# Two Helices on a Strand Face: Proteasome Assembly Chaperone 3 and a Minibinder

## The surface being covered

The binder covers a face of the target built mostly from β-strands. Its middle is greasy, with phenylalanines, a methionine and a leucine exposed side by side. Its rim is polar, with lysines, an arginine and loop backbone that can still form hydrogen bonds. A good partner must therefore offer oil in the middle and well-placed charge at the edges.

The target is proteasome assembly chaperone 3 from Entelegynae, a group of spiders; chaperones of this family help build the proteasome. The sequence may be one domain of the protein.

Target sequence: MKDIEQRWDISSKTGKGVVGGRCTEIAVTEFRNKYFIIITDCGKIGSMVQVQMENSSGETICNSKVLFGIDKPEVLAVASSLAEICKFRKTVVFGLSLKLYSGQTVKELKDLLIEVIGAEQST

The binder is a 69-residue minibinder that meets the target with two helices.

Starting binder sequence: SKSEKKKKAIEIVMKGLYEMKRELRRKLKELRKESGGSDSEEKEKKIEKAEEALEMIFDLIDELKKSKN

The two are predicted to dock like this:
Amino acid sequence: MKDIEQRWDISSKTGKGVVGGRCTEIAVTEFRNKYFIIITDCGKIGSMVQVQMENSSGETICNSKVLFGIDKPEVLAVASSLAEICKFRKTVVFGLSLKLYSGQTVKELKDLLIEVIGAEQST
Amino acid sequence: SKSEKKKKAIEIVMKGLYEMKRELRRKLKELRKESGGSDSEEKEKKIEKAEEALEMIFDLIDELKKSKN
Repeated sequence: MKDIEQRWDISSKTGKGVVGGRCTEIAVTEFRNKYFIIITDCGKIGSMVQVQMENSSGETICNSKVLFGIDKPEVLAVASSLAEICKFRKTVVFGLSLKLYSGQTVKELKDLLIEVIGAEQST
Repeated sequence: SKSEKKKKAIEIVMKGLYEMKRELRRKLKELRKESGGSDSEEKEKKIEKAEEALEMIFDLIDELKKSKN
């Protein structure tokens, strides 16, 4: 009897839309223990942001930090807002590069991200 | 097609991971070079964050390689 090495079946989806007046690409990849999400309007990745979802006293708390790149509060705010709104149940690692990080950016990115995650069901 | 879209998305992710890996290795080399002098706690924190990011990137690249079809 031979053991067969089991592999995690990675889910990877991509989509494009307009955010802040700029063509923006999103790629969402679900790895075994985390999501890796690329969001770029320039074709590069400028920041790496980790968002961890923790339960404490029955309340879900987002802990975020910039691991690499632009270390500004608005970058963290965009990443944590997206993770919270989309209710990811794993640690999320964002690869981000946007011209503008604002509340309006979060709103437009939320819609695009949800579309990418739910894209191409049966119709 | 679904298969083509998945392959393209994986290529984008792999390219991004390798780009980030290269940049992180370059930054770590620079940071470690400077740590031999008068260091601050802030520089040590940057090294720790970069090492954490690099480890995570290695894990993701490895997992992606194992899952390739």

Everything here, structures and outcomes alike, is computed: a model scores each interface, and nothing has been measured in the laboratory.

In the starting model, helix 1 of the binder lays Val13, Leu17 and Met20 against the target's Phe36, while Glu23, Leu24 and Lys27 reach the target's Phe68. Helix 2 places Ala53, Met56 and Ile57 over the target's Met48, and Leu60 and Leu64 against its Phe31. Charge frames this core: binder Glu52 pairs with target Lys65, and binder Glu63 hydrogen-bonds to the backbone of target Arg32. This design is the first reference. Each step below is compared with the reference of its moment, which changes only when a step improves on it.

## The middle of helix 2

The first step makes two substitutions in helix 2, Ile57Trp + Lys68Pro. Together they likely make a much poorer binder than the reference, which stays as it was. Ile57 sits against the target's Met48, whereas Lys68, near the chain's end, has no steady contact. The model finds no trustworthy pose for the variant, so the new contacts can't be read. One plausible reason is that the much larger tryptophan does not fit where isoleucine did.

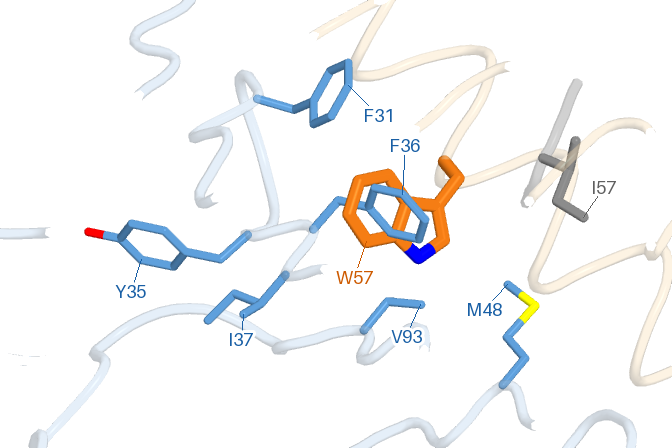
Ile57Trp in the binder, laid onto the earlier design's pose, with the old side chain in gray, the new one in orange and target residues including Phe36, Met48 and Val93 in blue. The close-ups each come from a single predicted structure, whose polar contacts are dashed; only those that persist from model to model count as bonds in the text.

The next step pairs Ala53Gly + Leu60Met. The variant's engagement with the target likely intensifies, and both substitutions enter the reference. At position 53, the light contact with target Met48 and Leu67 thins to almost nothing. At position 60, leucine touched Phe31 and Phe36; methionine keeps both and adds Lys34. Nearby, binder Lys49 and Glu52 gain Leu67, while Met56 gives up Lys34 and Leu67. Methionine's longer, flexible chain may explain the added reach, but the two substitutions are never tested apart.

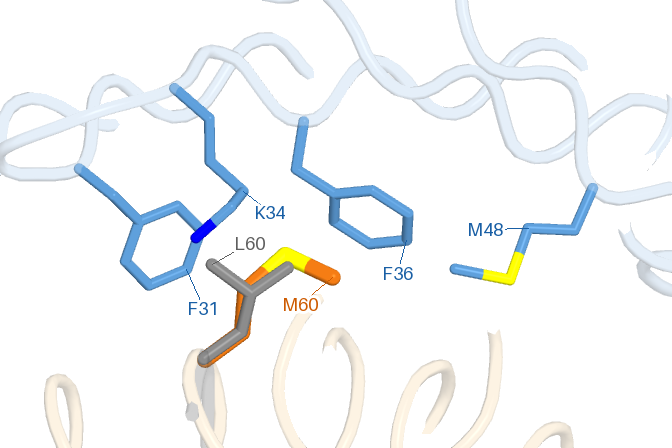
Leu60Met in the binder, with target residues Phe31, Lys34, Phe36 and Met48.

## The charged rim

Now three positions change, Lys6Ile + Glu52Trp + Ser67Ile. What they produce, where the target is concerned, is predicted to be weaker binding, and the reference stands. In the reference, Lys6 on helix 1 forms a salt bridge with target Asp9 and a hydrogen bond to the backbone of Ile10; isoleucine touches nothing steadily. Trp52 keeps Leu67 and hydrogen-bonds to Gln50, but loses the salt bridge with Lys65. Ile67 adds Trp8 to the existing contact with Ile10. The likely cost is two charge pairs given up for modest greasy gains.

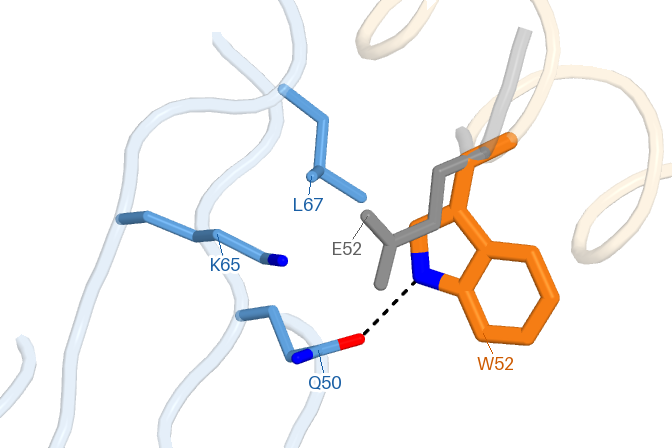
Glu52Trp in the binder, with target residues Gln50, Lys65 and Leu67.

Further along helix 2 comes Met60Leu + Glu63Arg + Leu64Trp. In this binder, the trio is predicted to reduce binding sharply, and none of it is kept. The reference has Met60 on Phe31, Lys34 and Phe36, Glu63 on Phe31 and Arg32, and Leu64 on Ile10 and Phe31. No reliable pose replaces these contacts. Arginine at 63 would put positive charge beside the target's own Arg32, a likely source of repulsion, though the three changes can't be separated.

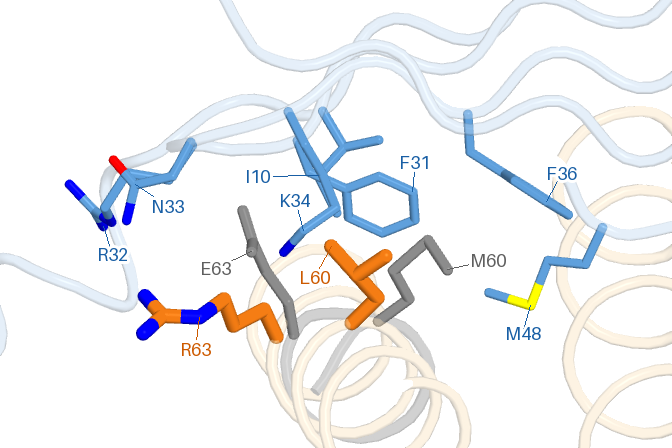
Met60Leu and Glu63Arg in the binder, laid onto the earlier design's pose, with target residues including Phe31, Arg32, Lys34 and Phe36.

The same stretch is altered again by Glu52Phe + Met60Ala + Glu63Lys. For the binder carrying these, the association with the target is predicted to be strongly disfavored relative to the reference, which is unchanged. Again the model offers no dependable pose. What is at stake is clear from the old contacts: Glu52's salt bridge with Lys65, Met60's broad greasy contact, and Glu63's hold on Arg32. Lysine at 63 probably meets the same like-charge problem as arginine.

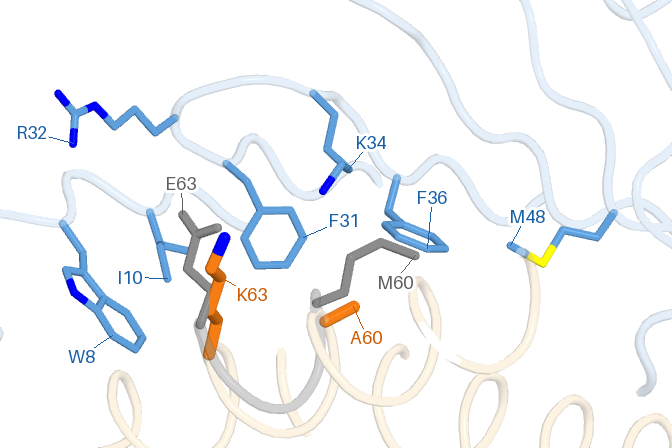
Glu63Lys and Met60Ala in the binder, with target residues including Phe31, Arg32, Lys34 and Phe36.

## Around Met48, Leu67 and Phe68

Gly53Ile + Met56Thr returns to the middle of helix 2. There is reason to expect that this pair makes binding to the target much weaker, so Gly53 and Met56 remain. Ile53 gains real contact with Met48, Leu67 and Phe68. Thr56, however, loses Met48 and Gln50 and only brushes Lys34. Elsewhere, Glu52 loses its salt bridge, and Glu23 and Lys27 leave Phe68, while Ile12 gains Glu25 and Met20 gains Phe68. The added bulk at 53 may disturb its neighbors, so that local gains cost more than they bring.

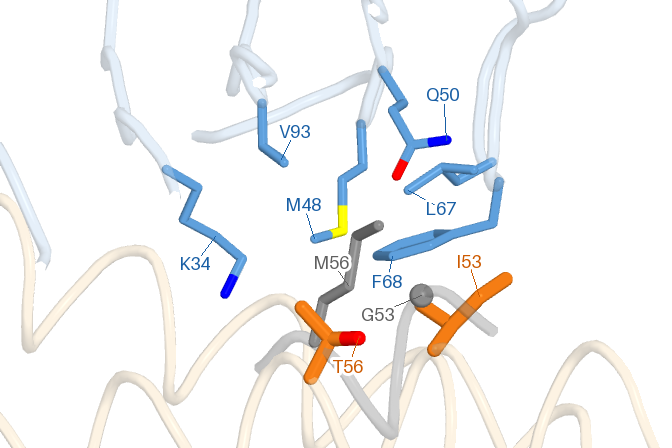
Gly53Ile and Met56Thr in the binder, with target residues including Met48, Gln50, Leu67 and Phe68.

Both helices change in Met20Ile + Met60Asp + Glu63Ile. The result is likely a much poorer binder than the reference, which carries on. Ile20 keeps Phe36 and Ile45 but loses Met48. Asp60 forms a salt bridge with Lys34 and still touches Phe31, yet loses Phe36. Ile63 contacts Ile10 and Phe31 but abandons Arg32. Lys6 also loses its salt bridge with Asp9. A charged aspartate between two phenylalanines is a probable weakness, even with a lysine nearby to pair with.

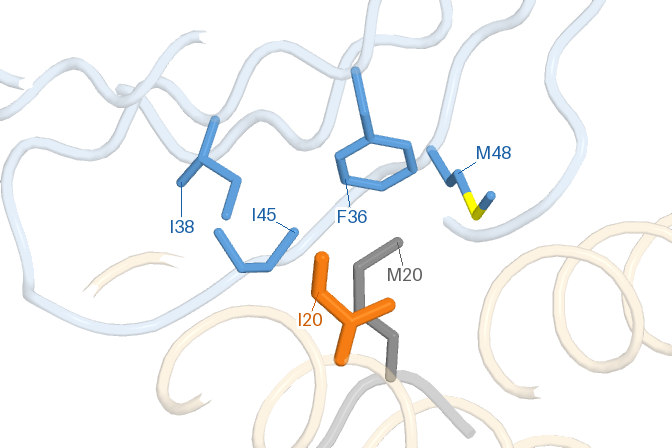
Met20Ile in the binder, with target residues Phe36, Ile38, Ile45 and Met48.

Next is a pair of changes to aspartate, Lys27Asp + Glu63Asp. The variant's engagement with the target likely remains steady, and the reference is not replaced. On helix 1, Lys27 rests on Phe68, and aspartate scarcely reaches it. On helix 2, Asp63 holds Phe31 but loses Arg32, including the hydrogen bond to its backbone. The lost contacts apparently matter little here; Asp63 is shorter than glutamate but keeps its negative charge near Arg32.

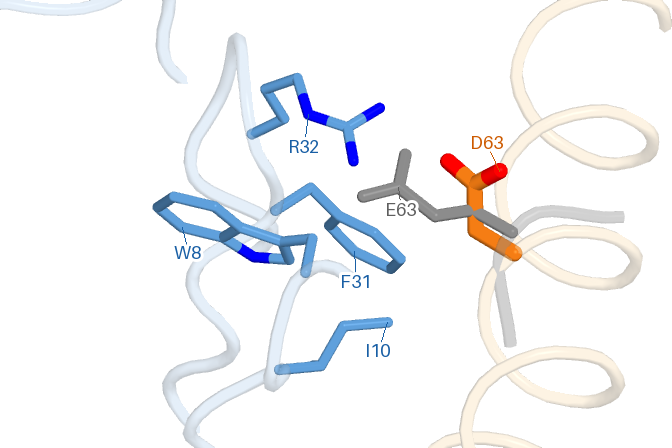
Glu63Asp in the binder, with target residues Trp8, Ile10, Phe31 and Arg32.

Lys49Ile + Gly53Trp puts two greasy side chains near Leu67. What they produce, where the target is concerned, is predicted to be much weaker binding, and neither is adopted. Lys49 touched Leu67; Ile49 finds no steady partner. Trp53 does settle on Leu67, but Glu52 loses both Leu67 and its salt bridge with Lys65, and Met56 loses Met48 while picking up Lys34. As with isoleucine at 53, a large side chain seems to displace useful neighbors.

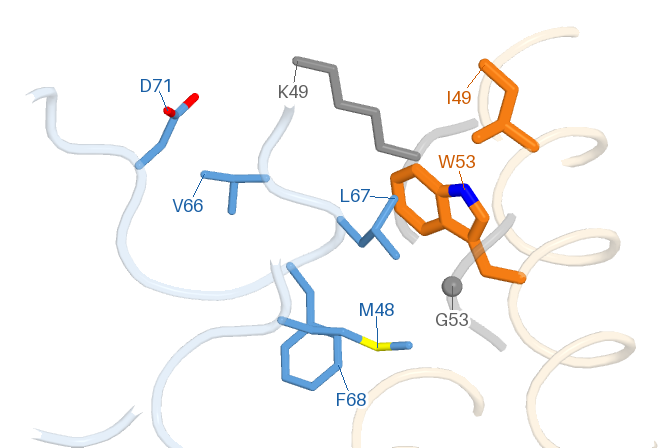
Gly53Trp and Lys49Ile in the binder, with target residues including Met48, Leu67, Phe68 and Asp71.

Three changes near the same patch follow, Leu24Ile + Lys27Asp + Ala50Leu. In this binder, they are predicted to boost binding, and all three join the reference. Ile24 stays on Phe68, as leucine did. Asp27 nearly lets go of that ring. Ala50 had only grazed Leu67, whereas Leu50 sits firmly against Phe68. The larger greasy side chain at 50 is a reasonable candidate for the gain, since Lys27Asp came with no clear change in the previous pairing that held it, but no step isolates it.

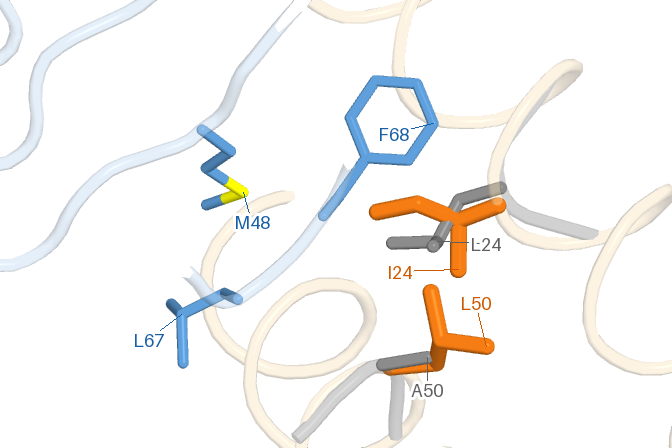
Leu24Ile and Ala50Leu in the binder, with target residues Met48, Leu67 and Phe68.

## The Ile10 to Lys34 edge

Glu63Asp returns with a new companion, Leu64Ala. For the binder carrying both, the association with the target is predicted to be disfavored relative to the reference, which holds. Glu63 now spans Trp8, Ile10, Phe31 and Arg32; aspartate retains Phe31 and the hydrogen bond to Arg32's backbone. Ala64 only skims Ile10 and Phe31, where leucine sat firmly. Asp59 gains Asn33 and Lys34, but Glu19 loses its hydrogen bond to Ile45's backbone. The missing greasy bulk at 64 is the likelier cost, given how little Glu63Asp mattered beside Lys27Asp.

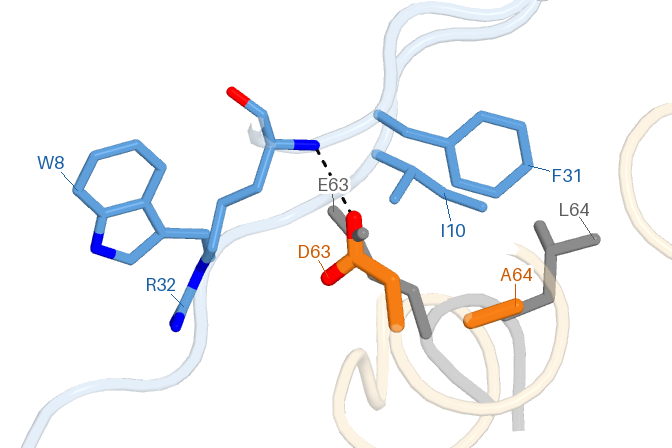
Glu63Asp and Leu64Ala in the binder, with target residues Trp8, Ile10, Phe31 and Arg32.

Lys6Ile + Glu52Trp + Met60Phe revisits two earlier substitutions and adds a third. There is reason to expect that the set makes binding to the target much weaker, and the reference keeps all three original residues. Ile6 merely grazes Ile10 and Ser12. Trp52 lies on Lys65 and Leu67 without a salt bridge. Phe60 keeps Phe31, Lys34 and Phe36 and even adds Val93. Losing the charge pairs at 6 and 52 again looks costly, though phenylalanine's own share is unknown.

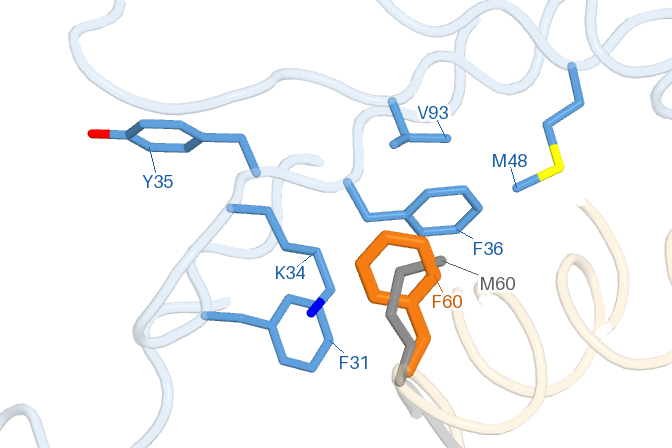
Met60Phe in the binder, with target residues including Phe31, Lys34, Phe36 and Val93.

Helix 2 next takes Met56Ile + Asp59Glu + Glu63Asp. The result is likely on par with the reference, so nothing is carried forward. Met56 touches Met48, Gln50 and Val93; Ile56 touches Met48 and Lys34. Glu59 forms a salt bridge with Lys34 where aspartate had no steady contact. Asp63 is left with Phe31 alone. Isoleucine probably suffices at 56 because it is still greasy enough for Met48.

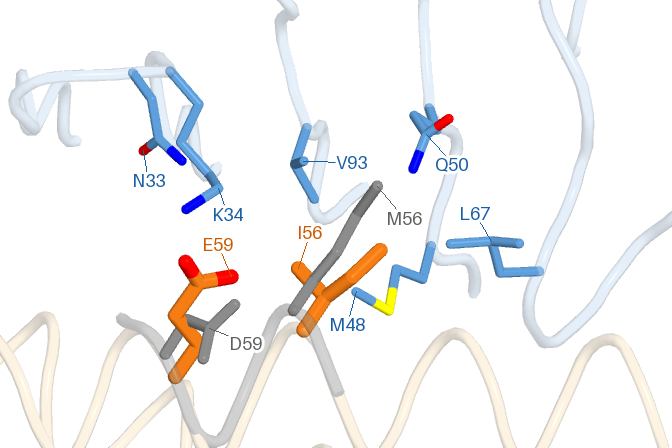
Met56Ile and Asp59Glu in the binder, with target residues including Lys34, Met48, Gln50 and Val93.

Lys5Met + Glu63Asp tests the start of helix 1 alongside the familiar aspartate. The variant's engagement with the target likely remains steady, and the reference stays. Neither lysine nor methionine at 5 has a steady target contact, so little change is expected from that end. Asp63 again keeps Phe31 and loses the rest of glutamate's contacts.

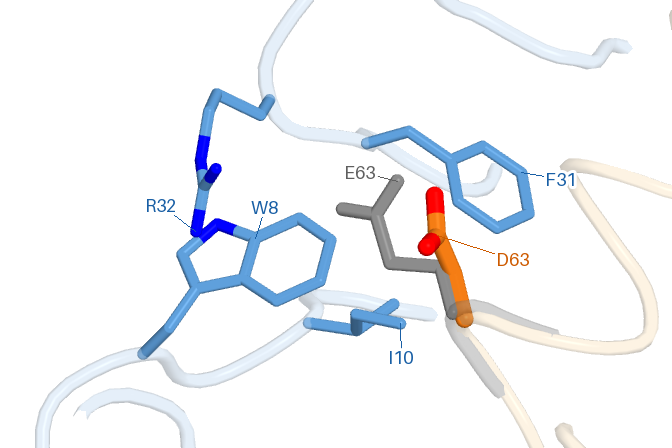
Glu63Asp in the binder, beside Trp8, Ile10, Phe31 and Arg32 of the target.

Met56Ile + Glu63Asp repeats an earlier combination without Asp59Glu. What it produces, where the target is concerned, is predicted to be unaltered binding, and the reference persists. Ile56 keeps only Met48, and Asp63 only Phe31. Since the outcome matches that of the trio with Glu59, the extra salt bridge to Lys34 apparently adds little.

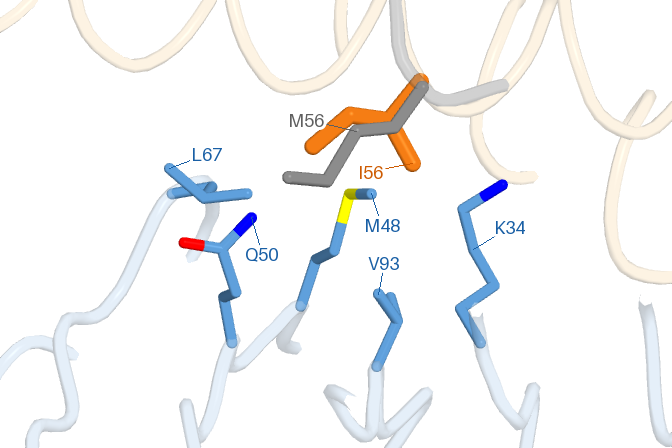
Met56Ile in the binder, with target residues including Lys34, Met48, Gln50 and Val93.

## Polar side chains on helix 2

Lys49Gln + Gly53Asn + Leu64Gly brings in smaller or more polar groups. In this binder, they are predicted to reduce binding sharply, and all are dropped. Gln49 loses Leu67. Asn53 contacts Leu67 and hydrogen-bonds to its backbone, yet Glu52 loses Lys65 and Leu67, and Met56 loses Met48. Gly64 barely meets Ile10 and Phe31. The loss of leucine's bulk at 64 probably contributes, alongside the disruption around 53.

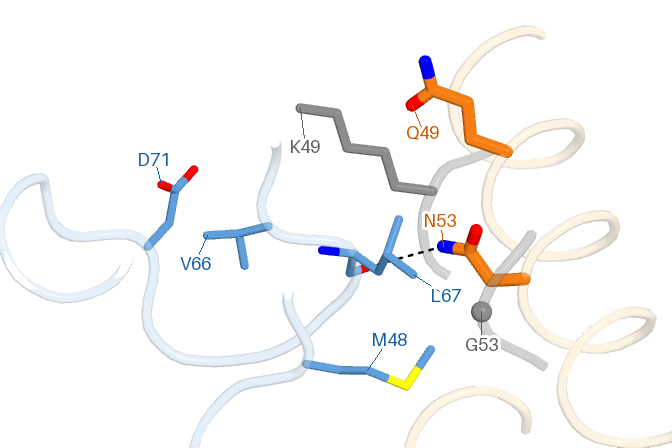
Gly53Asn and Lys49Gln in the binder, with target residues Met48, Val66, Leu67 and Asp71.

Lys5Arg + Glu19Ser + Met56Gln spans both helices. For the binder carrying them, the association with the target is predicted to be on par with the reference, which is retained. Arg5, like Lys5, makes no steady contact. Ser19 loses Lys44 and the hydrogen bond to Ile45's backbone. Gln56 keeps Met48 and hydrogen-bonds to Lys34 and Gln50. Those polar links may offset what is lost at 19, but the contacts alone can't settle it.

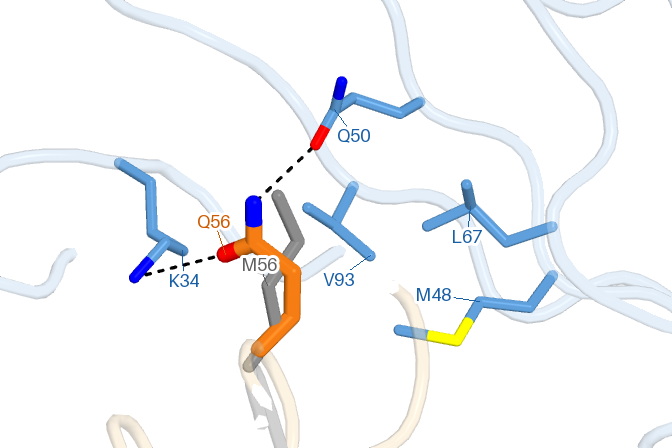
Met56Gln in the binder, with target residues including Lys34, Met48, Gln50 and Val93.

Glu52Ile + Ile57Asp + Met60Asn alters three contact positions at once. There is reason to expect that the trio makes binding to the target much weaker, so the reference is kept. No convincing pose emerges. The old contacts were Glu52 with Lys65 and Leu67, Ile57 with Met48, and Met60 with Phe31, Lys34 and Phe36. Putting a charge at 57 and a polar amide at 60 likely suits this greasy surface poorly.

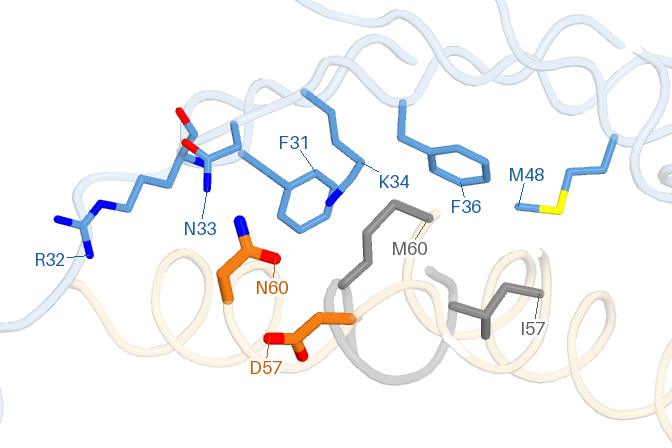
Met60Asn and Ile57Asp in the binder, laid onto the earlier design's pose, with target residues including Phe31, Lys34, Phe36 and Met48.

## What this target wants from a binder

The best design overall is the reference set by Leu24Ile + Lys27Asp + Ala50Leu, which also carries Ala53Gly + Leu60Met. It is predicted to bind far better than the starting design.

Best binder sequence: SKSEKKKKAIEIVMKGLYEMKREIRRDLKELRKESGGSDSEEKEKKIEKLEEGLEMIFDMIDELKKSKN

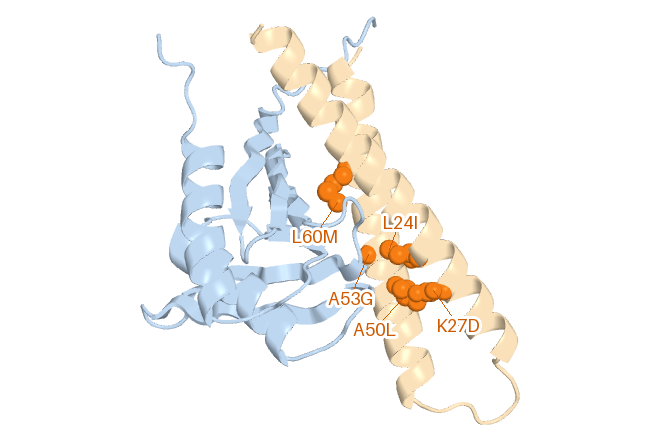
The whole complex, with the target in pale blue, the binder in pale orange and the side chains that differ from the start as orange spheres.

The predictions favor a greasy core on the binder. Val13, Leu17 and Met20 cover the target's Phe36, with Met60 joining them and reaching Phe31 and Lys34. Ile57 sits on Met48, Leu64 on Ile10 and Phe31, and Ile24 and Leu50 on Phe68. Every replacement tried at 57, 60 or 64 in the improved designs accompanies a predicted loss, though always in company. Position 56 is more forgiving: isoleucine and glutamine both appear in variants that hold steady, while threonine appears in one that fails.

At the rim, the predictions favor keeping Lys6 near Asp9 and Glu52 near Lys65; the greasy replacements tried at either position come only with losses. At 63, a negative charge near Arg32 seems to be what counts, since aspartate is tolerated in several combinations, while arginine, lysine and isoleucine appear only in much weaker ones.

Glycine at 53 belongs to the improved design, and isoleucine, tryptophan and asparagine there all coincide with large predicted losses, even when they gain contacts of their own. The broader caution is to judge a substitution by what its neighbors keep as well as by what it touches. Most of these changes were made together, so the position-by-position lessons remain inferences.